# Editing a nanobody against BtpA

The target was the photosystem I assembly protein BtpA from Thermoproteota, or possibly one domain of it. Every structure and outcome here was computed, and no affinity was measured.

Target sequence: MRELLAIEGKPVIGVVHLPPLPGSPRFSGNLEDVIERAVSDAKALEEGGVDAVIVENYGDAPFAVRVREPETIAAMTVVVREVVRSVSIPVGVSLLRNSGPEAVAVAYASGAAFIRVNALCEARVAPEGILEPVAREVELKRRLLGWKGLVLADIDVKHSLPLGEGYNPRLAAREVLHRCKPDALVVTGARTGEAPEPGYVAVIREAVPHAKLLLGSGVTPDNIRLYWRLVDGFIVGSYFKKDGVTTNPVDPQRVERLMRIVERLRQG

Starting nanobody: EVQLVESGGGLVQTGDSLRLSCAASGSIFDNKLFAWFRQAPGKQRELVARVNSVGKTVYADFAKVRFTISRDTAKQTVYLQMSSLRPEDTAVYYCAVFIGPYIYWGQGTQVTVSS

Residues are numbered sequentially along each chain, without an antibody numbering scheme. In the starting model, the nanobody's CDR1 lay along the target's R85 to P90 stretch. Binder N31 hydrogen-bonded to the backbone of target R85, while binder L33 made a backbone-to-backbone hydrogen bond with target S88 and rested on P90.

In CDR2, R50 formed a salt bridge with target D51, close to the like charge of target R266. Binder S53 hydrogen-bonded to target E46 and S88, and binder V54, K56 and V58 lay against target E46, G49 and R266, respectively. F98 in CDR3 met target L5, and framework residues K64 and W105 reached target Q267 and M1.

A script chose the edits, all in the nanobody. Each step was made on the best design so far, called the parent, and compared with it.

Step 1. Y102A replaced a CDR3 tyrosine that only grazed target L4, G146 and K148. The variant ranked far worse and was dropped. The model could no longer place the nanobody with confidence. Such light contacts do not explain so large a loss, though the tyrosine may have influenced the shape of its own loop.

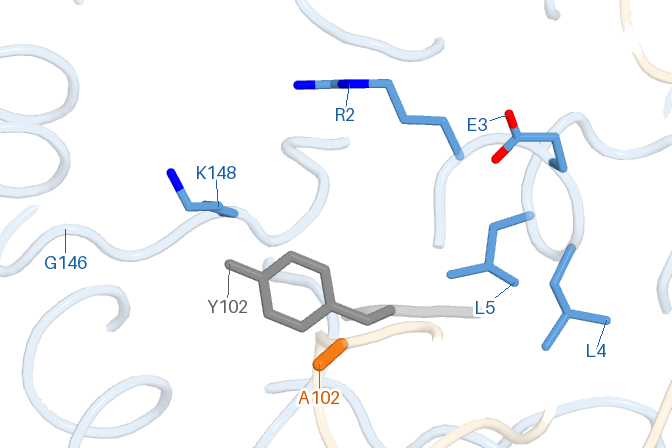
Y102A near target L4, G146 and K148, with the old side chain in gray, the new one in orange and target residues in blue. Only one of the repeated predictions is pictured each time, with dashes for its possible hydrogen bonds; the text counts only contacts that most of the models share.

Step 2. S53A removed a hydroxyl from CDR2, where the serine hydrogen-bonded to target E46 and S88 and also bonded to S88 through its backbone. The edit was predicted to be helpful, and this design became the parent. A53 kept the backbone bond, and the pose shifted. Framework L47 now rested on target I7, and framework D61 met target E8 despite their like charges. A hydroxyl must shed water to bond at an interface, so its net contribution can be small. Losing this one may have let the nanobody settle into a better fit.

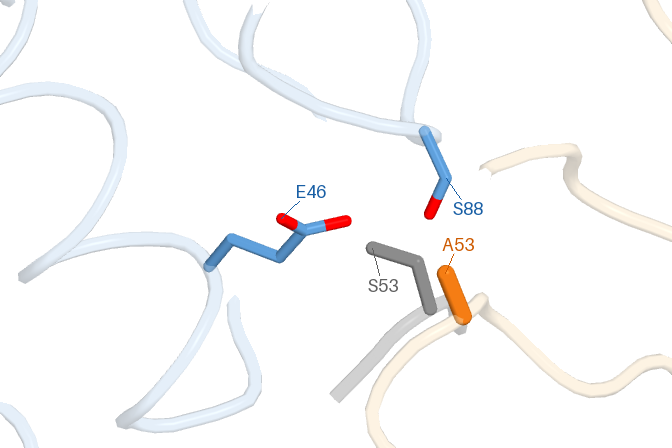
S53A beside target E46 and S88.

Step 3. Y102P put proline in place of the CDR3 tyrosine, which in the new parent lay against target K148. The modelled interface deteriorated sharply, and the edit was discarded. No reliable pose emerged. Proline restricts the backbone and lacks an amide hydrogen, so it may have distorted the loop, although alanine had fared badly here without those properties.

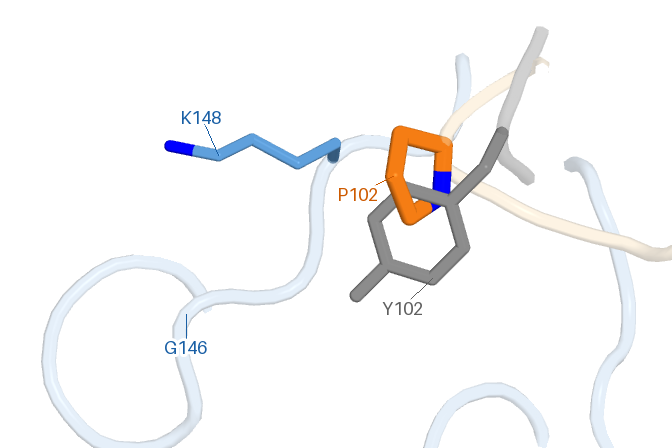
Y102P with target G146 and K148.

Step 4. N52R exchanged a compact CDR2 asparagine, nestled against target I89, for a long, positively charged arginine. By the model, the variant was far less likely to bind, and the parent stayed. It had no well-defined position on the target. Arginine might look attractive with target E46 nearby, but the space beside I89 was probably too tight for it.

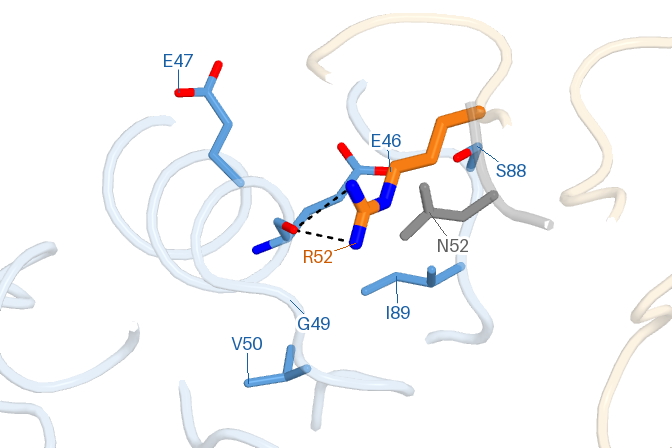
N52R among target E46, E47, V50, S88 and I89.

Step 5. N52K tried lysine at the same CDR2 position against target I89. Predicted affinity fell steeply, and the edit was not kept. Again the model found no convincing complex. Lysine is slimmer than arginine but still long and charged, and holding a charge beside a hydrophobic residue could be costly.

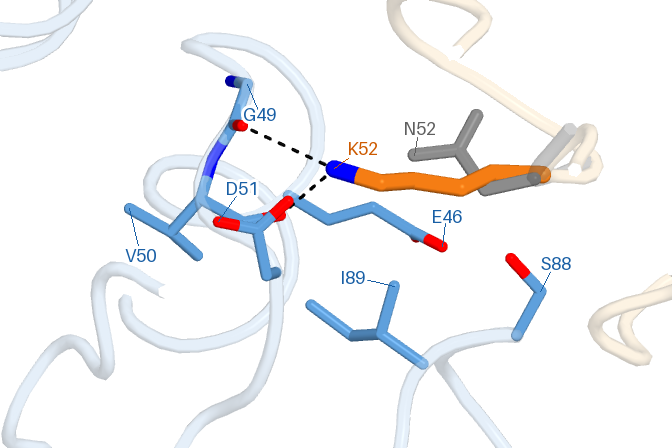
N52K near target E46, D51, S88 and I89.

Step 6. L33V/G100R/P101M changed both CDR1 and CDR3. Binder L33 sat on target P90, G100 skimmed target G111 to A113, and P101 brushed that stretch and W147 to G149. The combination was predicted to be very harmful and was set aside. With no trustworthy pose, the cause remained open. Valine has less reach than leucine, and replacing a glycine-proline pair with large residues could reshape CDR3.

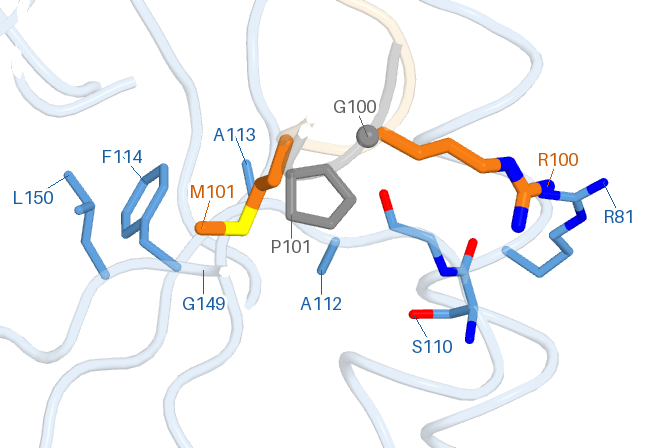
G100R and P101M, laid onto the parent's pose, near target G111, A112, A113 and G149.

Step 7. K56H swapped a CDR2 lysine that lay on target G49 for histidine. The modelled interface improved, so K56H joined S53A in the parent. H56 kept the G49 contact, settled against target E47 and hydrogen-bonded to its backbone. Glycine leaves the main chain around it exposed, and a fairly rigid ring that can donate a hydrogen bond probably suited that surface better than a flexible lysine.

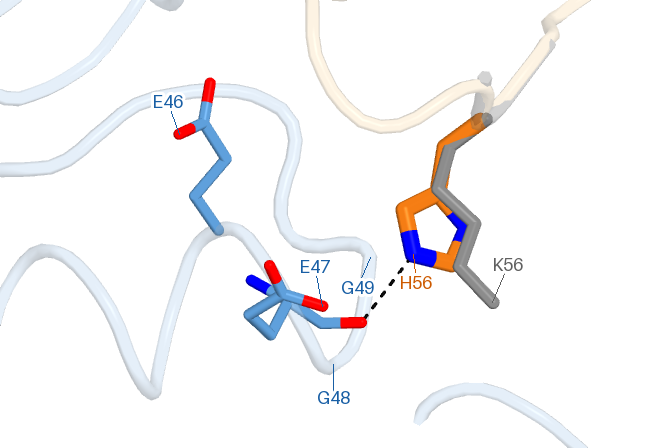
K56H beside target E46, E47, G48 and G49.

Step 8. R50I/G100P/P101G replaced the CDR2 arginine and reversed the CDR3 glycine-proline pair. Binder R50 lay against target I7 and formed the salt bridge with D51, near R266. G100 and P101 only lightly touched the target, around M1 and G111 to A113. This design ranked much worse and was abandoned. The model could not settle on a pose. Isoleucine cannot pair with an aspartate, but the altered loop backbone could equally have been responsible.

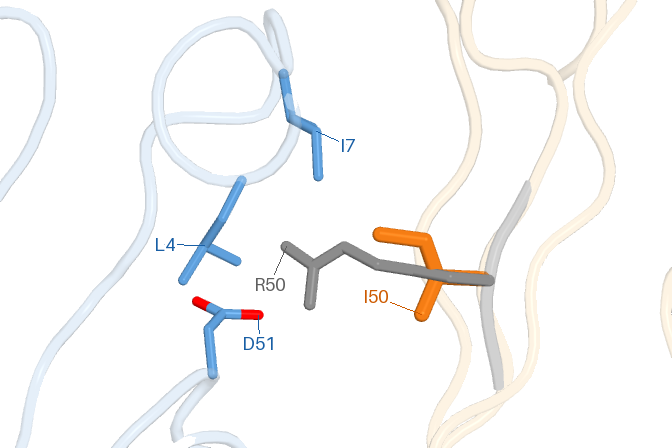
R50I, overlaid on the parent's pose, with target L4, I7 and D51.

Step 9. R50G/V54N/V58A altered three CDR2 residues. Besides R50, the partner of target D51, it replaced V54, which rested on target E46 and E47, and V58, which grazed target I7, G9, D51 and R266. Predicted affinity decreased greatly, leaving the parent in place. The docking was uncertain. Removing both the arginine's charge and nonpolar bulk plausibly left too little to hold this face, though no single edit could be blamed.

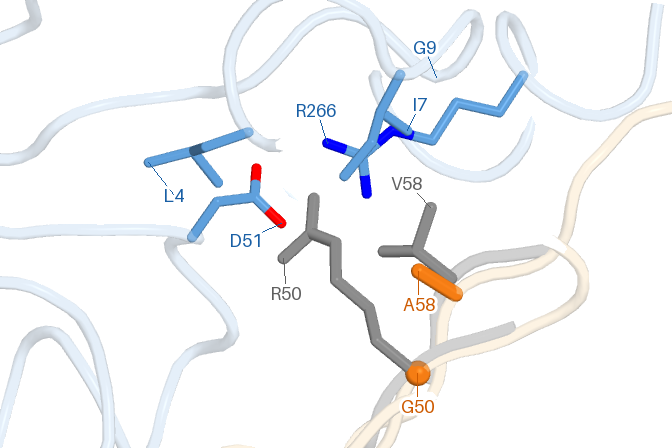
R50G and V58A, overlaid on the parent's pose, near target I7, G9, D51 and R266.

Step 10. N31D/V54T/P101S made one edit in each CDR. Binder N31 bonded to the backbone of target R85 and leaned on S88, V54 lay on target E46 and E47, and P101 brushed the region around target G111. The model judged the variant much less likely to bind, and it went no further. It gave no dependable pose. Aspartate lacks asparagine's side-chain hydrogen-bond donor, threonine makes a valine-shaped group polar, and serine loosens a backbone that proline held. Any of these could have contributed.

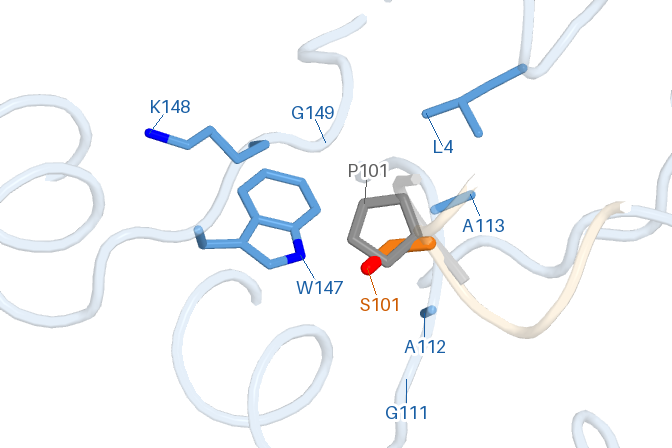
P101S near target G111, A112, W147 and K148.

Step 11. N31Q lengthened by one carbon the CDR1 side chain that bonded to target R85 and touched S88. It ranked worse, so the asparagine stayed. Q31 made only glancing contact with target R85, V87 and S88. In CDR3, F98 gained a contact with target L4 while I103 lost one with M1. The longer side chain probably placed its amide poorly for the backbone bond, although the changes in CDR3 may also have mattered.

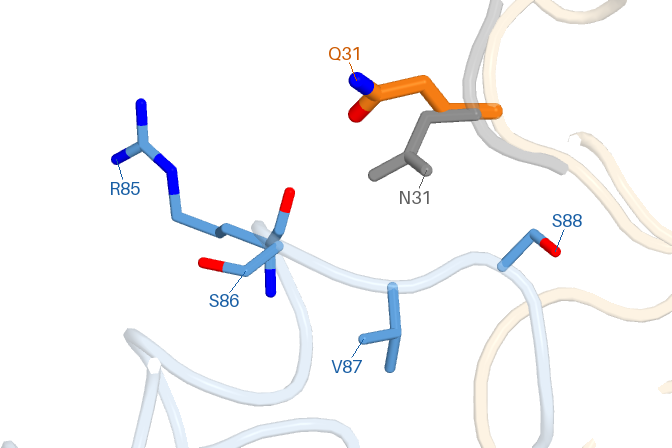
N31Q alongside target R85, S86, V87 and S88.

Step 12. V54P/P101K/Y102G replaced the CDR2 valine on target E46 and E47, the CDR3 proline skimming the G111 region, and the tyrosine on target K148. The set was predicted to be strongly harmful and was rejected. This time there was a pose to inspect: P54 still met E46 and E47, K101 lay on G111, and G102 made no lasting contact. Binder L33 traded target P90 for S88, V58 gained target I7, and N31 lost its bond to R85. These shifts do not clearly explain the drop, but trading proline and tyrosine for lysine and glycine may have made CDR3 too flexible.

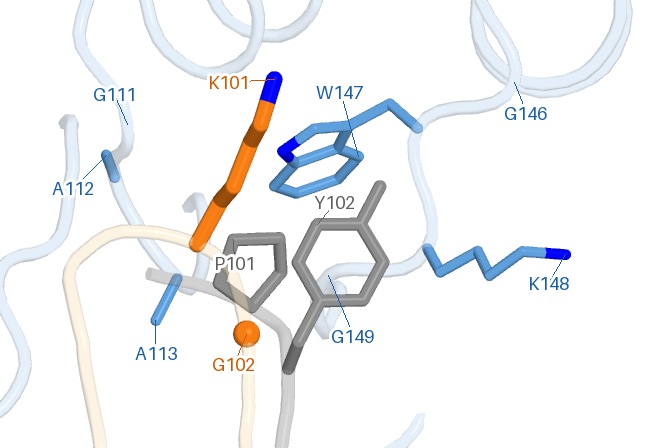
P101K and Y102G near target G111, A112, W147 and K148.

Step 13. N52A trimmed the CDR2 asparagine beside target I89 to a methyl group. The modelled interface deteriorated badly, and the parent was retained. No confident placement was found. Crowding could not account for this result. Together with the arginine and lysine variants, it suggested that the position needed a modestly sized polar group, to fill the space or support the loop.

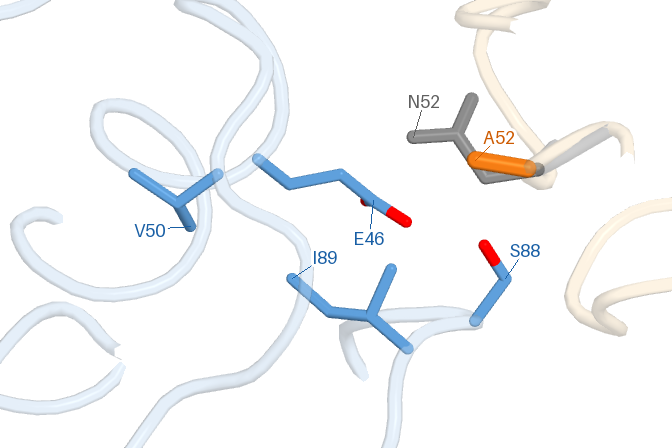
N52A, placed on the parent's pose, with target E46, V50, S88 and I89.

Step 14. N52K returned to the asparagine against target I89, now in a parent carrying H56. It again ranked far worse and was discarded. The pose was as uncertain as in step 5, so the nearby histidine had apparently done nothing to accommodate a long, charged side chain.

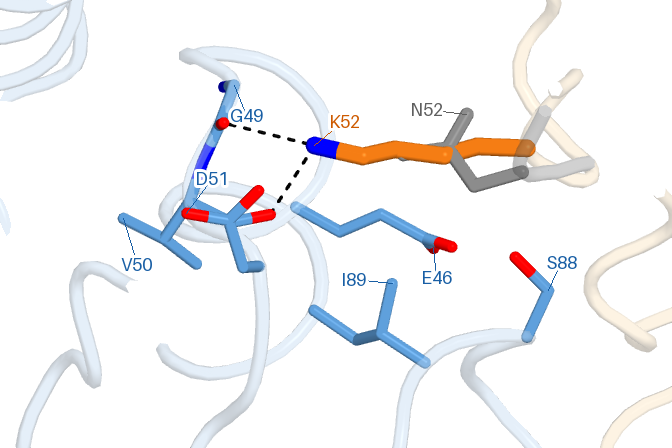
N52K with target E46, G49, D51 and I89.

Step 15. R50Y/V54H/I103V brought rings into CDR2 and shortened a CDR3 side chain. Binder R50 paired with target D51, V54 lay on target E46 and E47, and I103 touched target M1 and E3. Predicted affinity dropped heavily, and none of the edits was carried forward. The model offered no firm pose. Loss of the salt bridge was a plausible cause, shared with steps 8 and 9, but each time other edits had come with it.

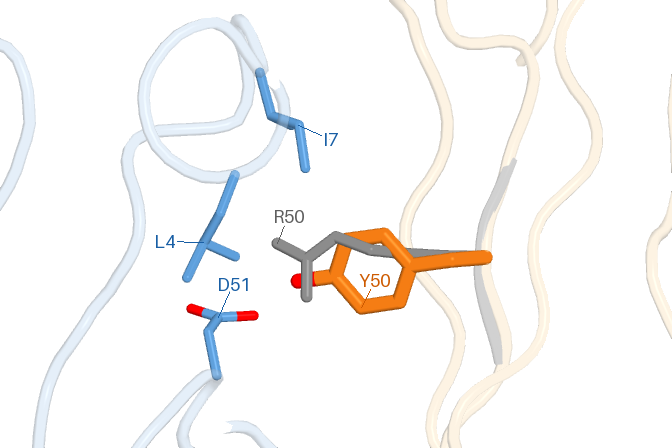
R50Y, superimposed on the parent's pose, near target L4, I7 and D51.

Step 16. K32I/N52K/V54S changed a CDR1 lysine that just reached target S88, the asparagine on target I89, and the valine on target E46 and E47. By the model, this variant was far less likely to bind, so the parent stood. Its placement was unresolved. N52K alone had been enough to produce such a result, so little could be learned about the other two edits.

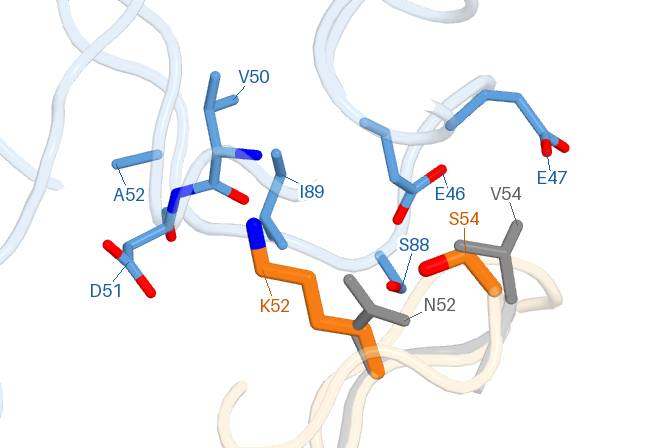
N52K and V54S, superimposed on the parent's pose, near target E46, E47, S88 and I89.

Step 17. N52T/Y59R/Y102Q replaced the asparagine on target I89, a CDR2 tyrosine with no persistent target contact, and the CDR3 tyrosine on target K148. Predicted affinity increased, and all three edits were kept. T52 still lay against I89, while neither R59 nor Q102 held a steady contact. Binder H56 added a hydrogen bond to the backbone of target G49. Binder L33 now rested on target S88 and I89, giving up P90 and its backbone bond to S88, and N31 lost its bond to R85. Threonine is compact and polar, with a methyl group that may suit I89, but the gain cannot be assigned to one edit. Evidently the R85 bond and the contact with K148 were both dispensable in this design.

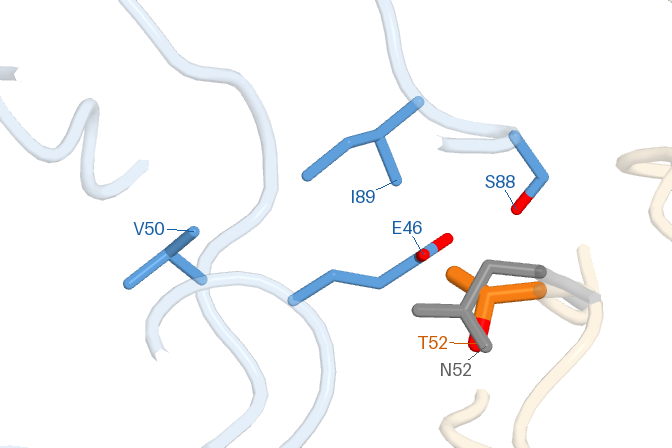
N52T beside target E46, V50, S88 and I89.

The best design overall came from step 17 and carried N52T/S53A/K56H/Y59R/Y102Q. It ranked far better than the start, and its interface was predicted with confidence.

Final nanobody: EVQLVESGGGLVQTGDSLRLSCAASGSIFDNKLFAWFRQAPGKQRELVARVTAVGHTVRADFAKVRFTISRDTAKQTVYLQMSSLRPEDTAVYYCAVFIGPQIYWGQGTQVTVSS

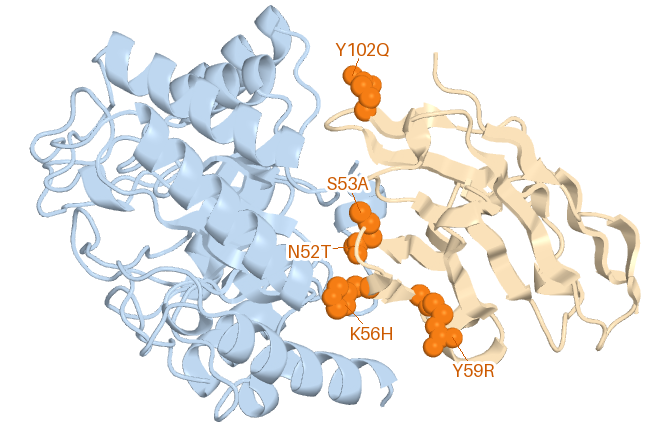
The whole final complex, with the target in pale blue, the binder in pale orange and side chains that differ from the start as orange spheres.

Against this target, the predictions favored a CDR2 fitted closely to the E46 to D51 stretch and the loop holding S88 and I89. That meant a compact polar residue at binder position 52, asparagine or threonine, and alanine at 53, whose backbone bonded to target S88. At 56 they favored histidine, which bonded to the target backbone at E47 and G49. Binder R50 paired with target D51 and V54 covered target E46. Both look worth keeping, though neither was edited alone.

Nonpolar side chains carried much of the remaining modelled interface. Binder L33 lay on target S88 and I89, and F98 spanned target M1, L4, I89 and P90. Binder F37 and I103 met target L4, L47 and V58 met target I7, and P101 rested on target G111. In the framework, D61 bonded through its backbone to target E8, and K64 bonded to the backbone of target R266.

The predictions argued against arginine, lysine or alanine at binder position 52, glutamine at 31, and alanine or proline at 102, where glutamine was tolerated alongside other edits. Every combination that disturbed R50 or the CDR3 glycine-proline pair also ranked poorly. Overall, the model favored keeping the salt bridge and the nonpolar contacts, with compact CDR2 residues that meet the target's exposed backbone.